Engineer: The target is a DUF424 domain-containing protein: MYLKIHKSGNQMIVAVCDRELIGKKLRKGELVVEIAESFYKGEIAPEEKIIEAIANATTANIFGKRAVQCAIDAGLIDPGCIIYIEGIPHAQLYRL

The starting minibinder is: GMNITVLSIKIKERRGRRYARAYVRYEDDGERRVYLMLLPVRAADMDDSVIADLVELQLEFMQ

Structure prediction before any mutation:
């Protein structure tokens, strides 16, 4: 899984995706989502590091079956708040 | 900055849990696009400007 950490002041934006999703453009109705390299393609990281990063994030964007399941298993996201775009799960976390 | 408009916030319920979906329009290189935010239910009480700021911050890293 790719892990990329974006920092701006006190904001920590964490992007996680399954490796094969990089560069894909997905559509659901009028919604078009790009899994952009600039946002998602960071280091290849083990689950332990990904879990730690999401847990410390101000905002997290999580794309893909493995990435989303990892966050669910760690208790970091609510399974009821997952959407599917072309069969691919996507979740977001905001520490409001 | 970027021209960001919150189009709608919809409350969804699934298996007794409530959450919010915010549809946010922005411009990218002259094209209007929609960003979907998956928010906790308390987001229904948030000011549109706060939502727009959150989206703008994330979009800065997607360029």
């Amino acid at each position: 899984m790719y892990l990329k950490i974006h920092k701006s002041g006190n904001q920590m934006i964490v992007a996680v995706c399954d490796r094969e999703l990089i560069g894909k453009k997905l559509r659901k109705g009028e919604l078009v989502v790009e899994i952009a390299e600039s946002f998602y393609k960071g280091e290849i990281a083990p689950e332990e590091k990904i879990i730690e990063a999401i847990a410390n994030a101000t905002t997290a964007n999580i794309f893909g079956k493995r990435a989303v399941q990892c966050a669910i298993d760690a208790g970091l996201i609510d399974p009821g708040c997952i959407i599917y775009i072309e069969g691919i799960p996507h979740a977001q976390l905001y520490r409001l | 900055g970027m021209n960001i408009t919150v189009l709608s916030i919809k409350i969804k319920e699934r298996r007794g849990r409530r959450y919010a979906r915010a549809y946010v329009r922005y411009e990218d290189d002259g094209e209007r696009r929609v960003y979907l935010m998956l928010l906790p239910v308390r987001a229904a009480d948030m000011d549109d400007s706060v939502i727009a700021d959150l989206v703008e911050l994330q979009l800065e890293f997607m360029q």

How does it sit?

Analyst: Every structure and outcome here comes from prediction, with no binding measured. The binder's third strand lies along the target's sheet, where binder Leu36 and Leu38 make backbone hydrogen bonds to target Gln92. Its second helix covers target Ile13 and Phe39, and its second strand reaches the target loop around Asp78.

Engineer: Are Leu36Trp and Met37Trp together expected to increase the binder's affinity?

Analyst: These third-strand residues rest on target Leu31 and Tyr94, respectively. No, a decrease is expected, so the start remains our baseline. The variant cannot be placed reliably; perhaps the bulky rings crowd the strand pairing.

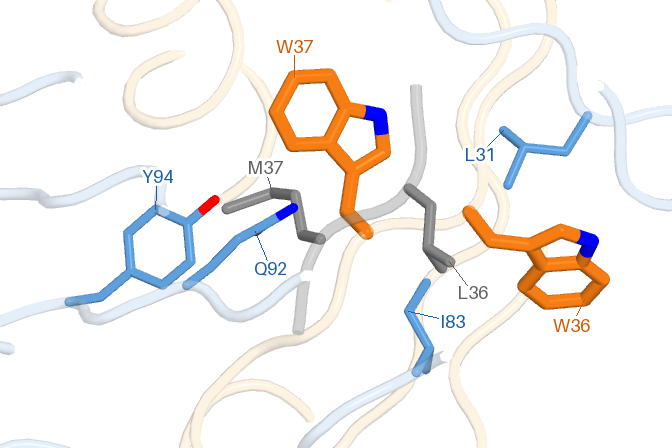
Leu36Trp and Met37Trp are overlaid on the earlier pose, with old side chains gray, new ones orange, and target Leu31, Ile83, Gln92 and Tyr94 blue. Dashes in these pictures mark polar contacts in a single prediction; some don't hold up in repeat predictions, and the text doesn't count them.

Engineer: I'm thinking about Arg17Pro, Arg21Glu and Leu38Ile. Worth it?

Analyst: On the binder's second strand, Arg17 forms a salt bridge with target Asp78, and Arg21 grazes target Ile83. Leu38 sits against target Ile83, His90, Ala91 and Gln92. No change in binding is expected, so the baseline stays. Proline touches target Asp78 and Cys81 without the bridge, glutamate remains peripheral, and isoleucine keeps the backbone bond, which may preserve the fit.

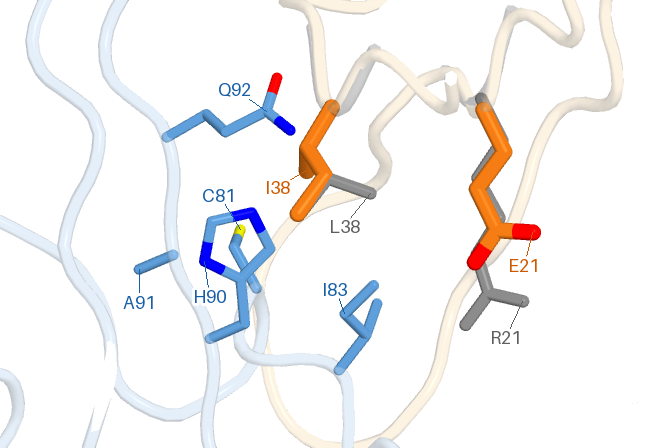
Leu38Ile and Arg21Glu are shown with target Cys81, Ile83, His90, Ala91 and Gln92.

Engineer: Weaker or stronger: Arg17His with Leu38Ile?

Analyst: This step alters the same salt bridge and sheet contact. Stronger, by prediction, and it becomes the baseline. Histidine hydrogen-bonds to target Asp78 and touches Gly80, isoleucine meets target Cys81, Ile83 and Gln92, and binder Leu36 gains target Ile83. A closer fit near the loop may explain it, though neither mutation is isolated.

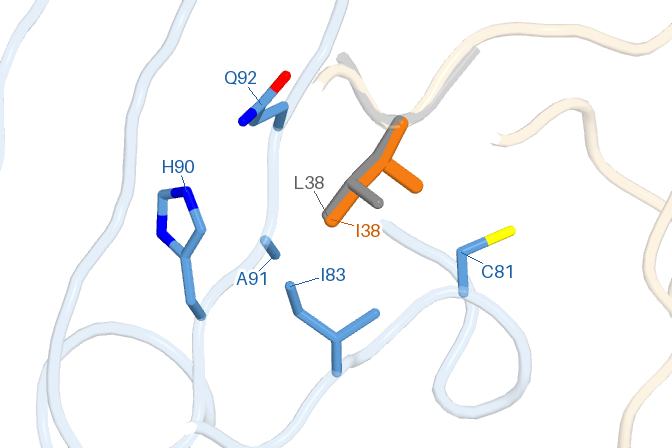
Leu38Ile is shown with target Cys81, Ile83, His90, Ala91 and Gln92.

Engineer: A colleague and I disagree over whether Arg14Tyr binds more poorly than the baseline. Your opinion?

Analyst: Arg14, on the binder's first strand, only brushes target Gly80, Ile82 and Tyr84. Poorer binding is predicted, so arginine stays. Tyrosine settles against target Gly80, and the contacts do not explain the decline.

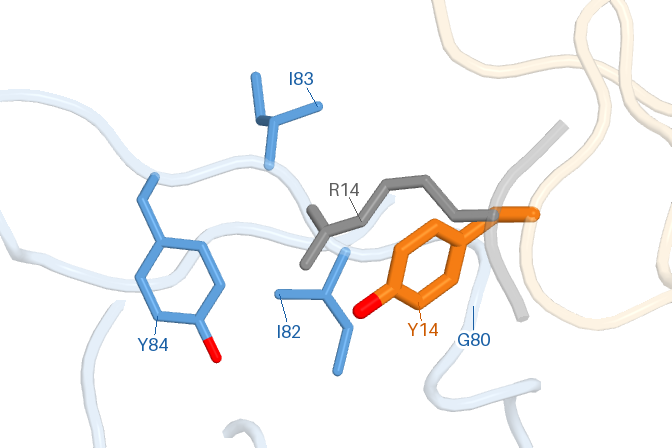
Arg14Tyr is shown with target Gly80, Ile82, Ile83 and Tyr84.

Engineer: Would swapping the baseline for the Gln58Pro variant improve our binder?

Analyst: Gln58, in the second helix, lies against target Thr59 and Tyr94 and hydrogen-bonds to Asn61 and Tyr94. Yes, a large improvement is predicted, and we carry it forward. Proline touches target Ile13. Binder Tyr19 gains target Ile83, and binder Tyr23 and Val34 replace Leu36 against target Leu31, while binder Tyr35 loses its bond to target Asn61. Proline often bends helices, so it may reseat the binder in favor of nonpolar contacts.

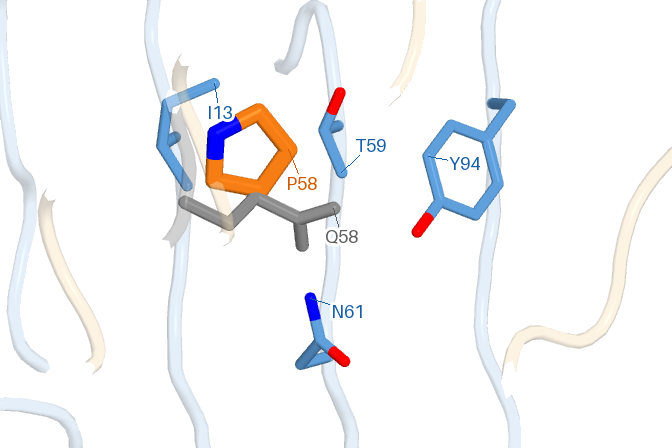
Gln58Pro is shown with target Ile13, Thr59, Asn61 and Tyr94.

Engineer: Are His17Ser, Arg33His and Met62Leu expected to raise affinity?

Analyst: His17 bonds to target Asp78, third-strand Arg33 pairs with target Glu34, and Met62, in the binder's tail, touches target Phe39. No, a large decrease is expected. Serine keeps the hydrogen bond and leucine the ring contact, but His33 finds no lasting partner, and binder Tyr19 and Tyr23 lose target Ile83 and Leu31. The missing salt bridge plausibly contributes.

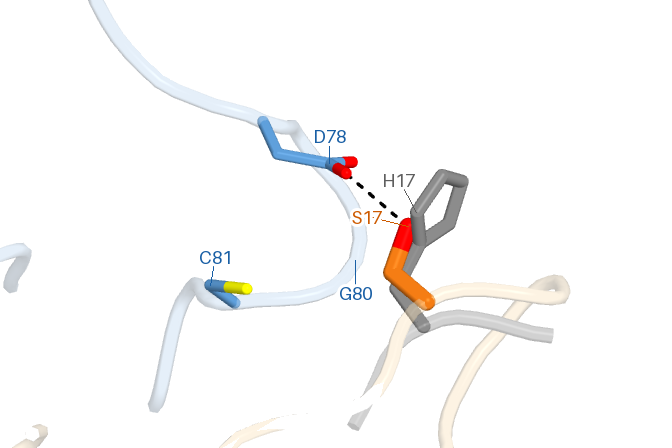
His17Ser is shown with target Asp78, Gly80 and Cys81.

Engineer: How about His17Pro, Met37Leu and Val55Ala? Worth it?

Analyst: His17 meets target Asp78 and Gly80, while Met37 and second-helix Val55 lean on target Tyr94. Probably not; binding is predicted to fall sharply. No dependable arrangement emerges. Disturbing the loop contact and the cover over that tyrosine together may be too much.

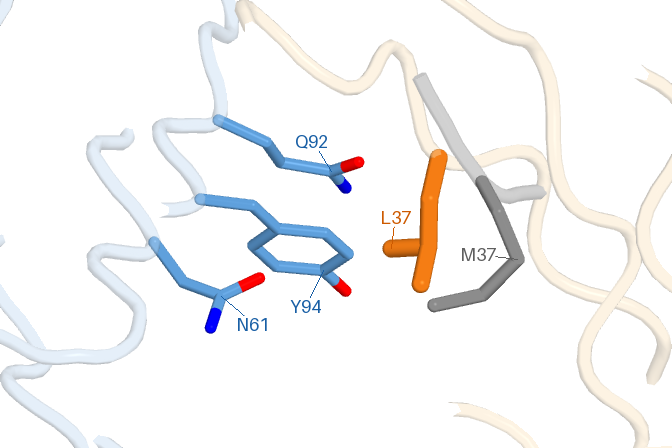
Met37Leu is shown with target Asn61, Gln92 and Tyr94.

Engineer: Weaker or stronger: Arg21Glu alone?

Analyst: Arg21 has no persistent target contact in this baseline. Neither, the prediction says, so it is not adopted. Glutamate only skims target Lys28, probably too loosely for the opposite charges to help much, and binder Ile38 loses contact with target His90 and Ala91.

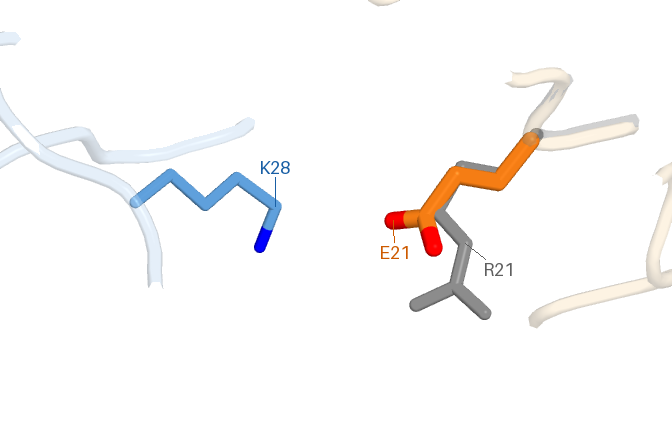
Arg21Glu is shown with target Lys28.

Engineer: My colleague wonders whether Val34Leu with Arg42Trp binds more poorly or more strongly. Your view?

Analyst: Third-strand Val34 touches target Leu31, and first-helix Arg42 touches target Leu96. It is predicted to bind much more poorly. The replacements keep those partners, but binder Tyr23 loses target Leu31 and binder Pro40 loses target Leu96. The larger side chains may displace their neighbors.

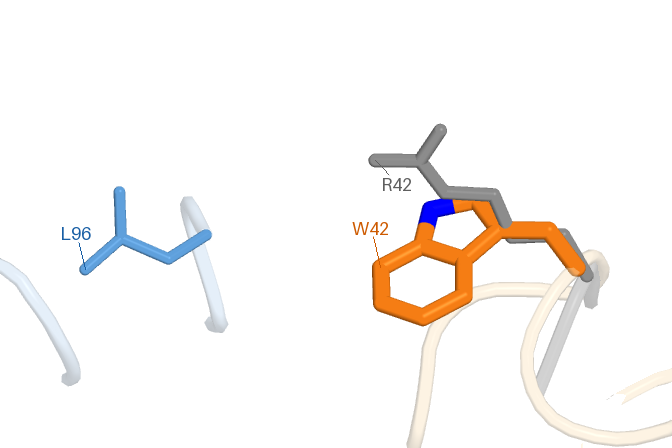
Arg42Trp is shown with target Leu96.

Engineer: Would switching to His17Arg, Arg21Glu and Val55Ala improve on the baseline?

Analyst: His17 bonds to target Asp78, Arg21 lacks a stable partner, and Val55 touches target Tyr94. Yes, an improvement is predicted, making this the baseline. Arg17 and Glu21 form salt bridges with target Asp78 and Lys28, respectively. Alanine lets go of the target, while binder Tyr35 gains hydrogen bonds to target Asn61 and Tyr94. Matching charges probably helps, but Arg21Glu alone is neutral, and no single mutation can take the credit.

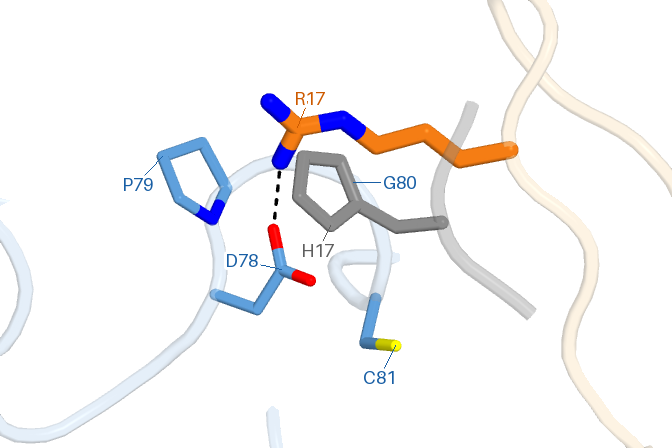
His17Arg is shown with target Asp78, Pro79, Gly80 and Cys81.

Engineer: Is Phe61Tyr expected to increase affinity?

Analyst: Phe61, in the second helix, nestles among target His6, Ser8, Ile13 and Phe39. No change is expected, and phenylalanine stays. Tyrosine trades the Ser8 contact for a hydrogen bond to the backbone of target Lys7. The ring they share probably does most of the work.

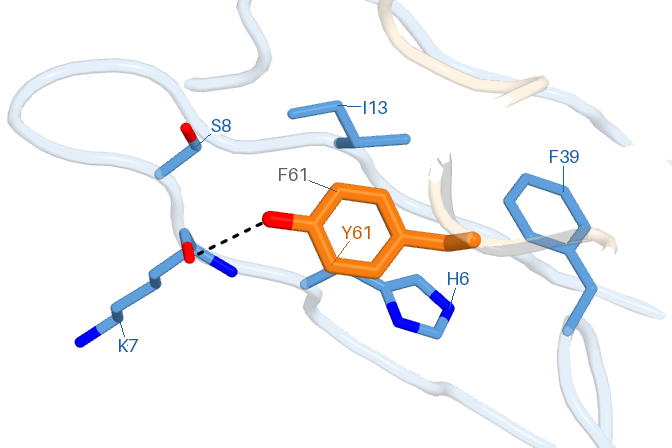
Phe61Tyr is shown with target His6, Lys7, Ser8, Ile13 and Phe39.

Engineer: I'm considering Leu39Phe together with Phe61Tyr. Worth it?

Analyst: Third-strand Leu39 rests on target Tyr94, and Phe61 occupies the patch just described. Probably not; a steep fall in binding is predicted. The binder's placement becomes uncertain. Since Phe61Tyr alone is neutral, suspicion falls on Leu39Phe, whose rigid ring may not fit beside the target tyrosine.

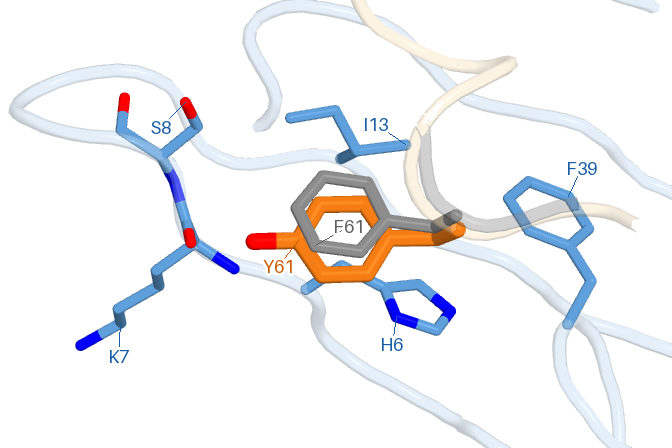
Phe61Tyr is overlaid on the earlier pose with target His6, Lys7, Ser8, Ile13 and Phe39.

Engineer: Weaker or stronger: Arg17Tyr?

Analyst: Arg17 touches target Gly80 and bridges to Asp78. Much weaker, by prediction. Tyrosine still meets the aspartate but offers no positive charge, and binder Tyr19 and Ile38 lose target Ile83 and His90. Histidine manages without a salt bridge, so the larger ring's fit probably matters too.

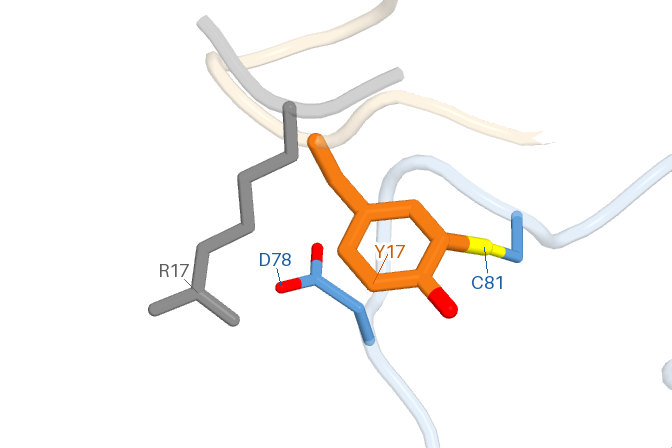
Arg17Tyr is shown with target Asp78 and Cys81, with the earlier binder overlaid on the new pose.

Engineer: A colleague asks whether Arg17Pro alone binds any better or worse than the baseline. What do you think?

Analyst: This step replaces the same arginine beside target Asp78 and Gly80. Far worse binding is predicted, with no trustworthy bound structure. Proline removes both the charge and a backbone hydrogen-bond donor. Yet it is tolerated alongside Arg21Glu and Leu38Ile in the starting design, so its cost seems to depend on the rest of the binder.

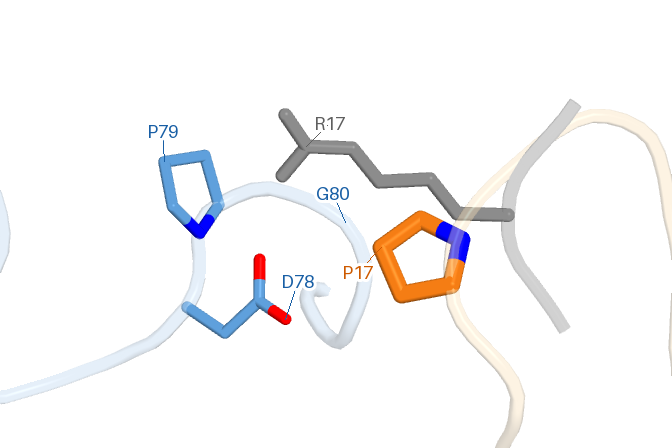
Arg17Pro is shown with target Asp78, Pro79 and Gly80.

Engineer: Would adopting Arg17Pro, Met37Leu and Ile38Val improve our binder?

Analyst: Arg17 pairs with target Asp78, Met37 touches target Tyr94, and Ile38 covers target Ile83, His90, Ala91 and Gln92. No, a major setback is predicted, and the new contacts are too uncertain to read. Arg17Pro could account for it alone, so this says little about the other mutations.

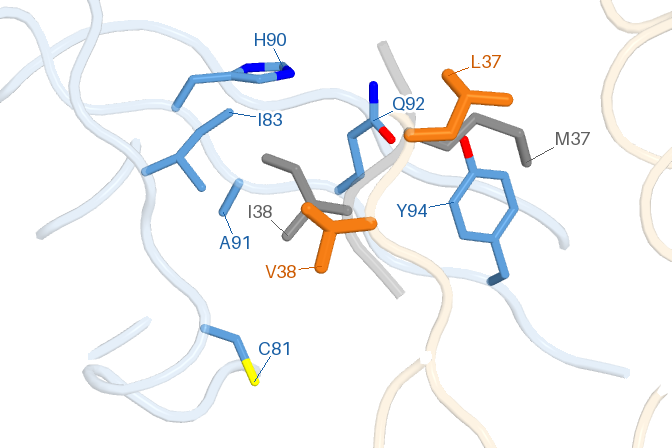
Ile38Val and Met37Leu are shown with target Cys81, Ile83, His90, Ala91, Gln92 and Tyr94.

Engineer: Is Tyr35Glu expected to increase affinity?

Analyst: Third-strand Tyr35 hydrogen-bonds to target Asn61 and Tyr94. No, a large decrease is expected, and the binder finds no convincing position. Glutamate is shorter and charged, so it may leave the ring's space empty and be costly to shield from water.

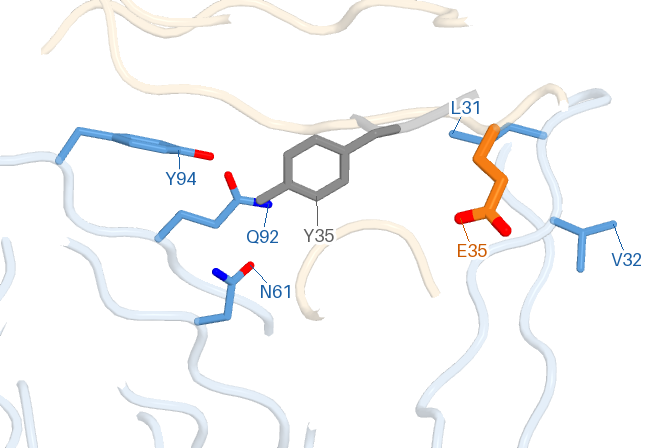
Tyr35Glu is overlaid on the earlier pose with target Leu31, Val32, Asn61, Gln92 and Tyr94.

Engineer: I'm thinking about Ile38His, Leu57Gln and Pro58Trp. Worth it?

Analyst: Ile38 covers the patch around target Ile83. In the second helix, Leu57 touches target Gln11, Ile13 and Thr59, and Pro58 now meets target Phe39. Probably not; binding is predicted to drop greatly. Histidine bonds to the backbone of target Cys81 but loses His90 and Ala91, glutamine keeps only target Gln11, and tryptophan stays on target Phe39. Binder Glu21 also loses its salt bridge. Reduced nonpolar packing may outweigh the new hydrogen bonding.

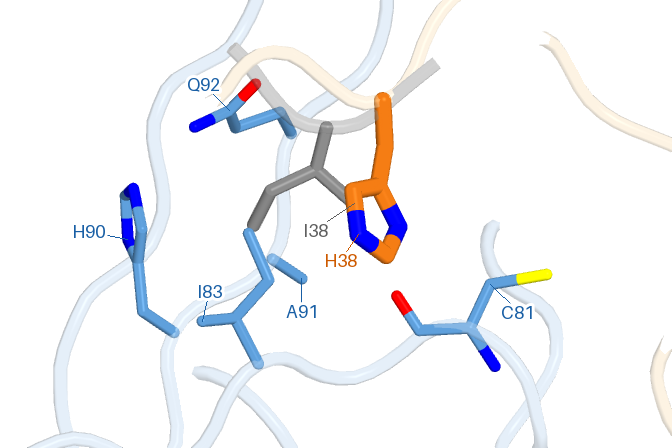
Ile38His is shown with target Cys81, Ile83, His90, Ala91 and Gln92.

Engineer: Which design ranks highest overall?

Analyst: The one carrying Arg21Glu, Leu38Ile, Val55Ala and Gln58Pro, predicted to bind far better than the start: GMNITVLSIKIKERRGRRYAEAYVRYEDDGERRVYLMILPVRAADMDDSVIADLAELPLEFMQ

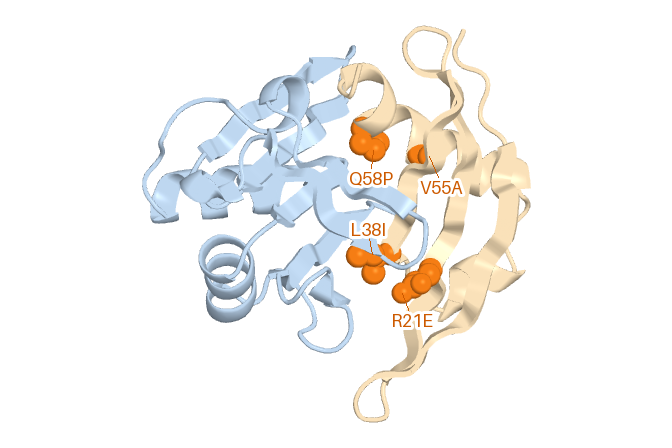
The final complex shows the target in pale blue and the binder in pale orange, with side chains that differ from the start as orange spheres.

Engineer: What does this target want from a binder?

Analyst: The predictions favor a strand anchored to target Gln92 through the backbone of binder positions 36 and 38. Along it, they favor Tyr35 reaching target Asn61 and Tyr94, and medium-sized nonpolar side chains at 36 to 39 against target Leu31, Ile83 and Tyr94. In the binder's helix, proline at 58 gives the clearest single gain, with Leu57 and either phenylalanine or tyrosine at 61 covering the patch around target Ile13. Around these, the favored design pairs binder Arg17, Glu21 and Arg33 with target Asp78, Lys28 and Glu34.

They argue against tyrosine at binder positions 14 or 17, glutamate at 35, and proline at 17 in the final design. Extra bulk at 34, 36, 37, 39 or 42 and polar replacements at 38 and 57 also look unfavorable, although that evidence comes only from combined mutations.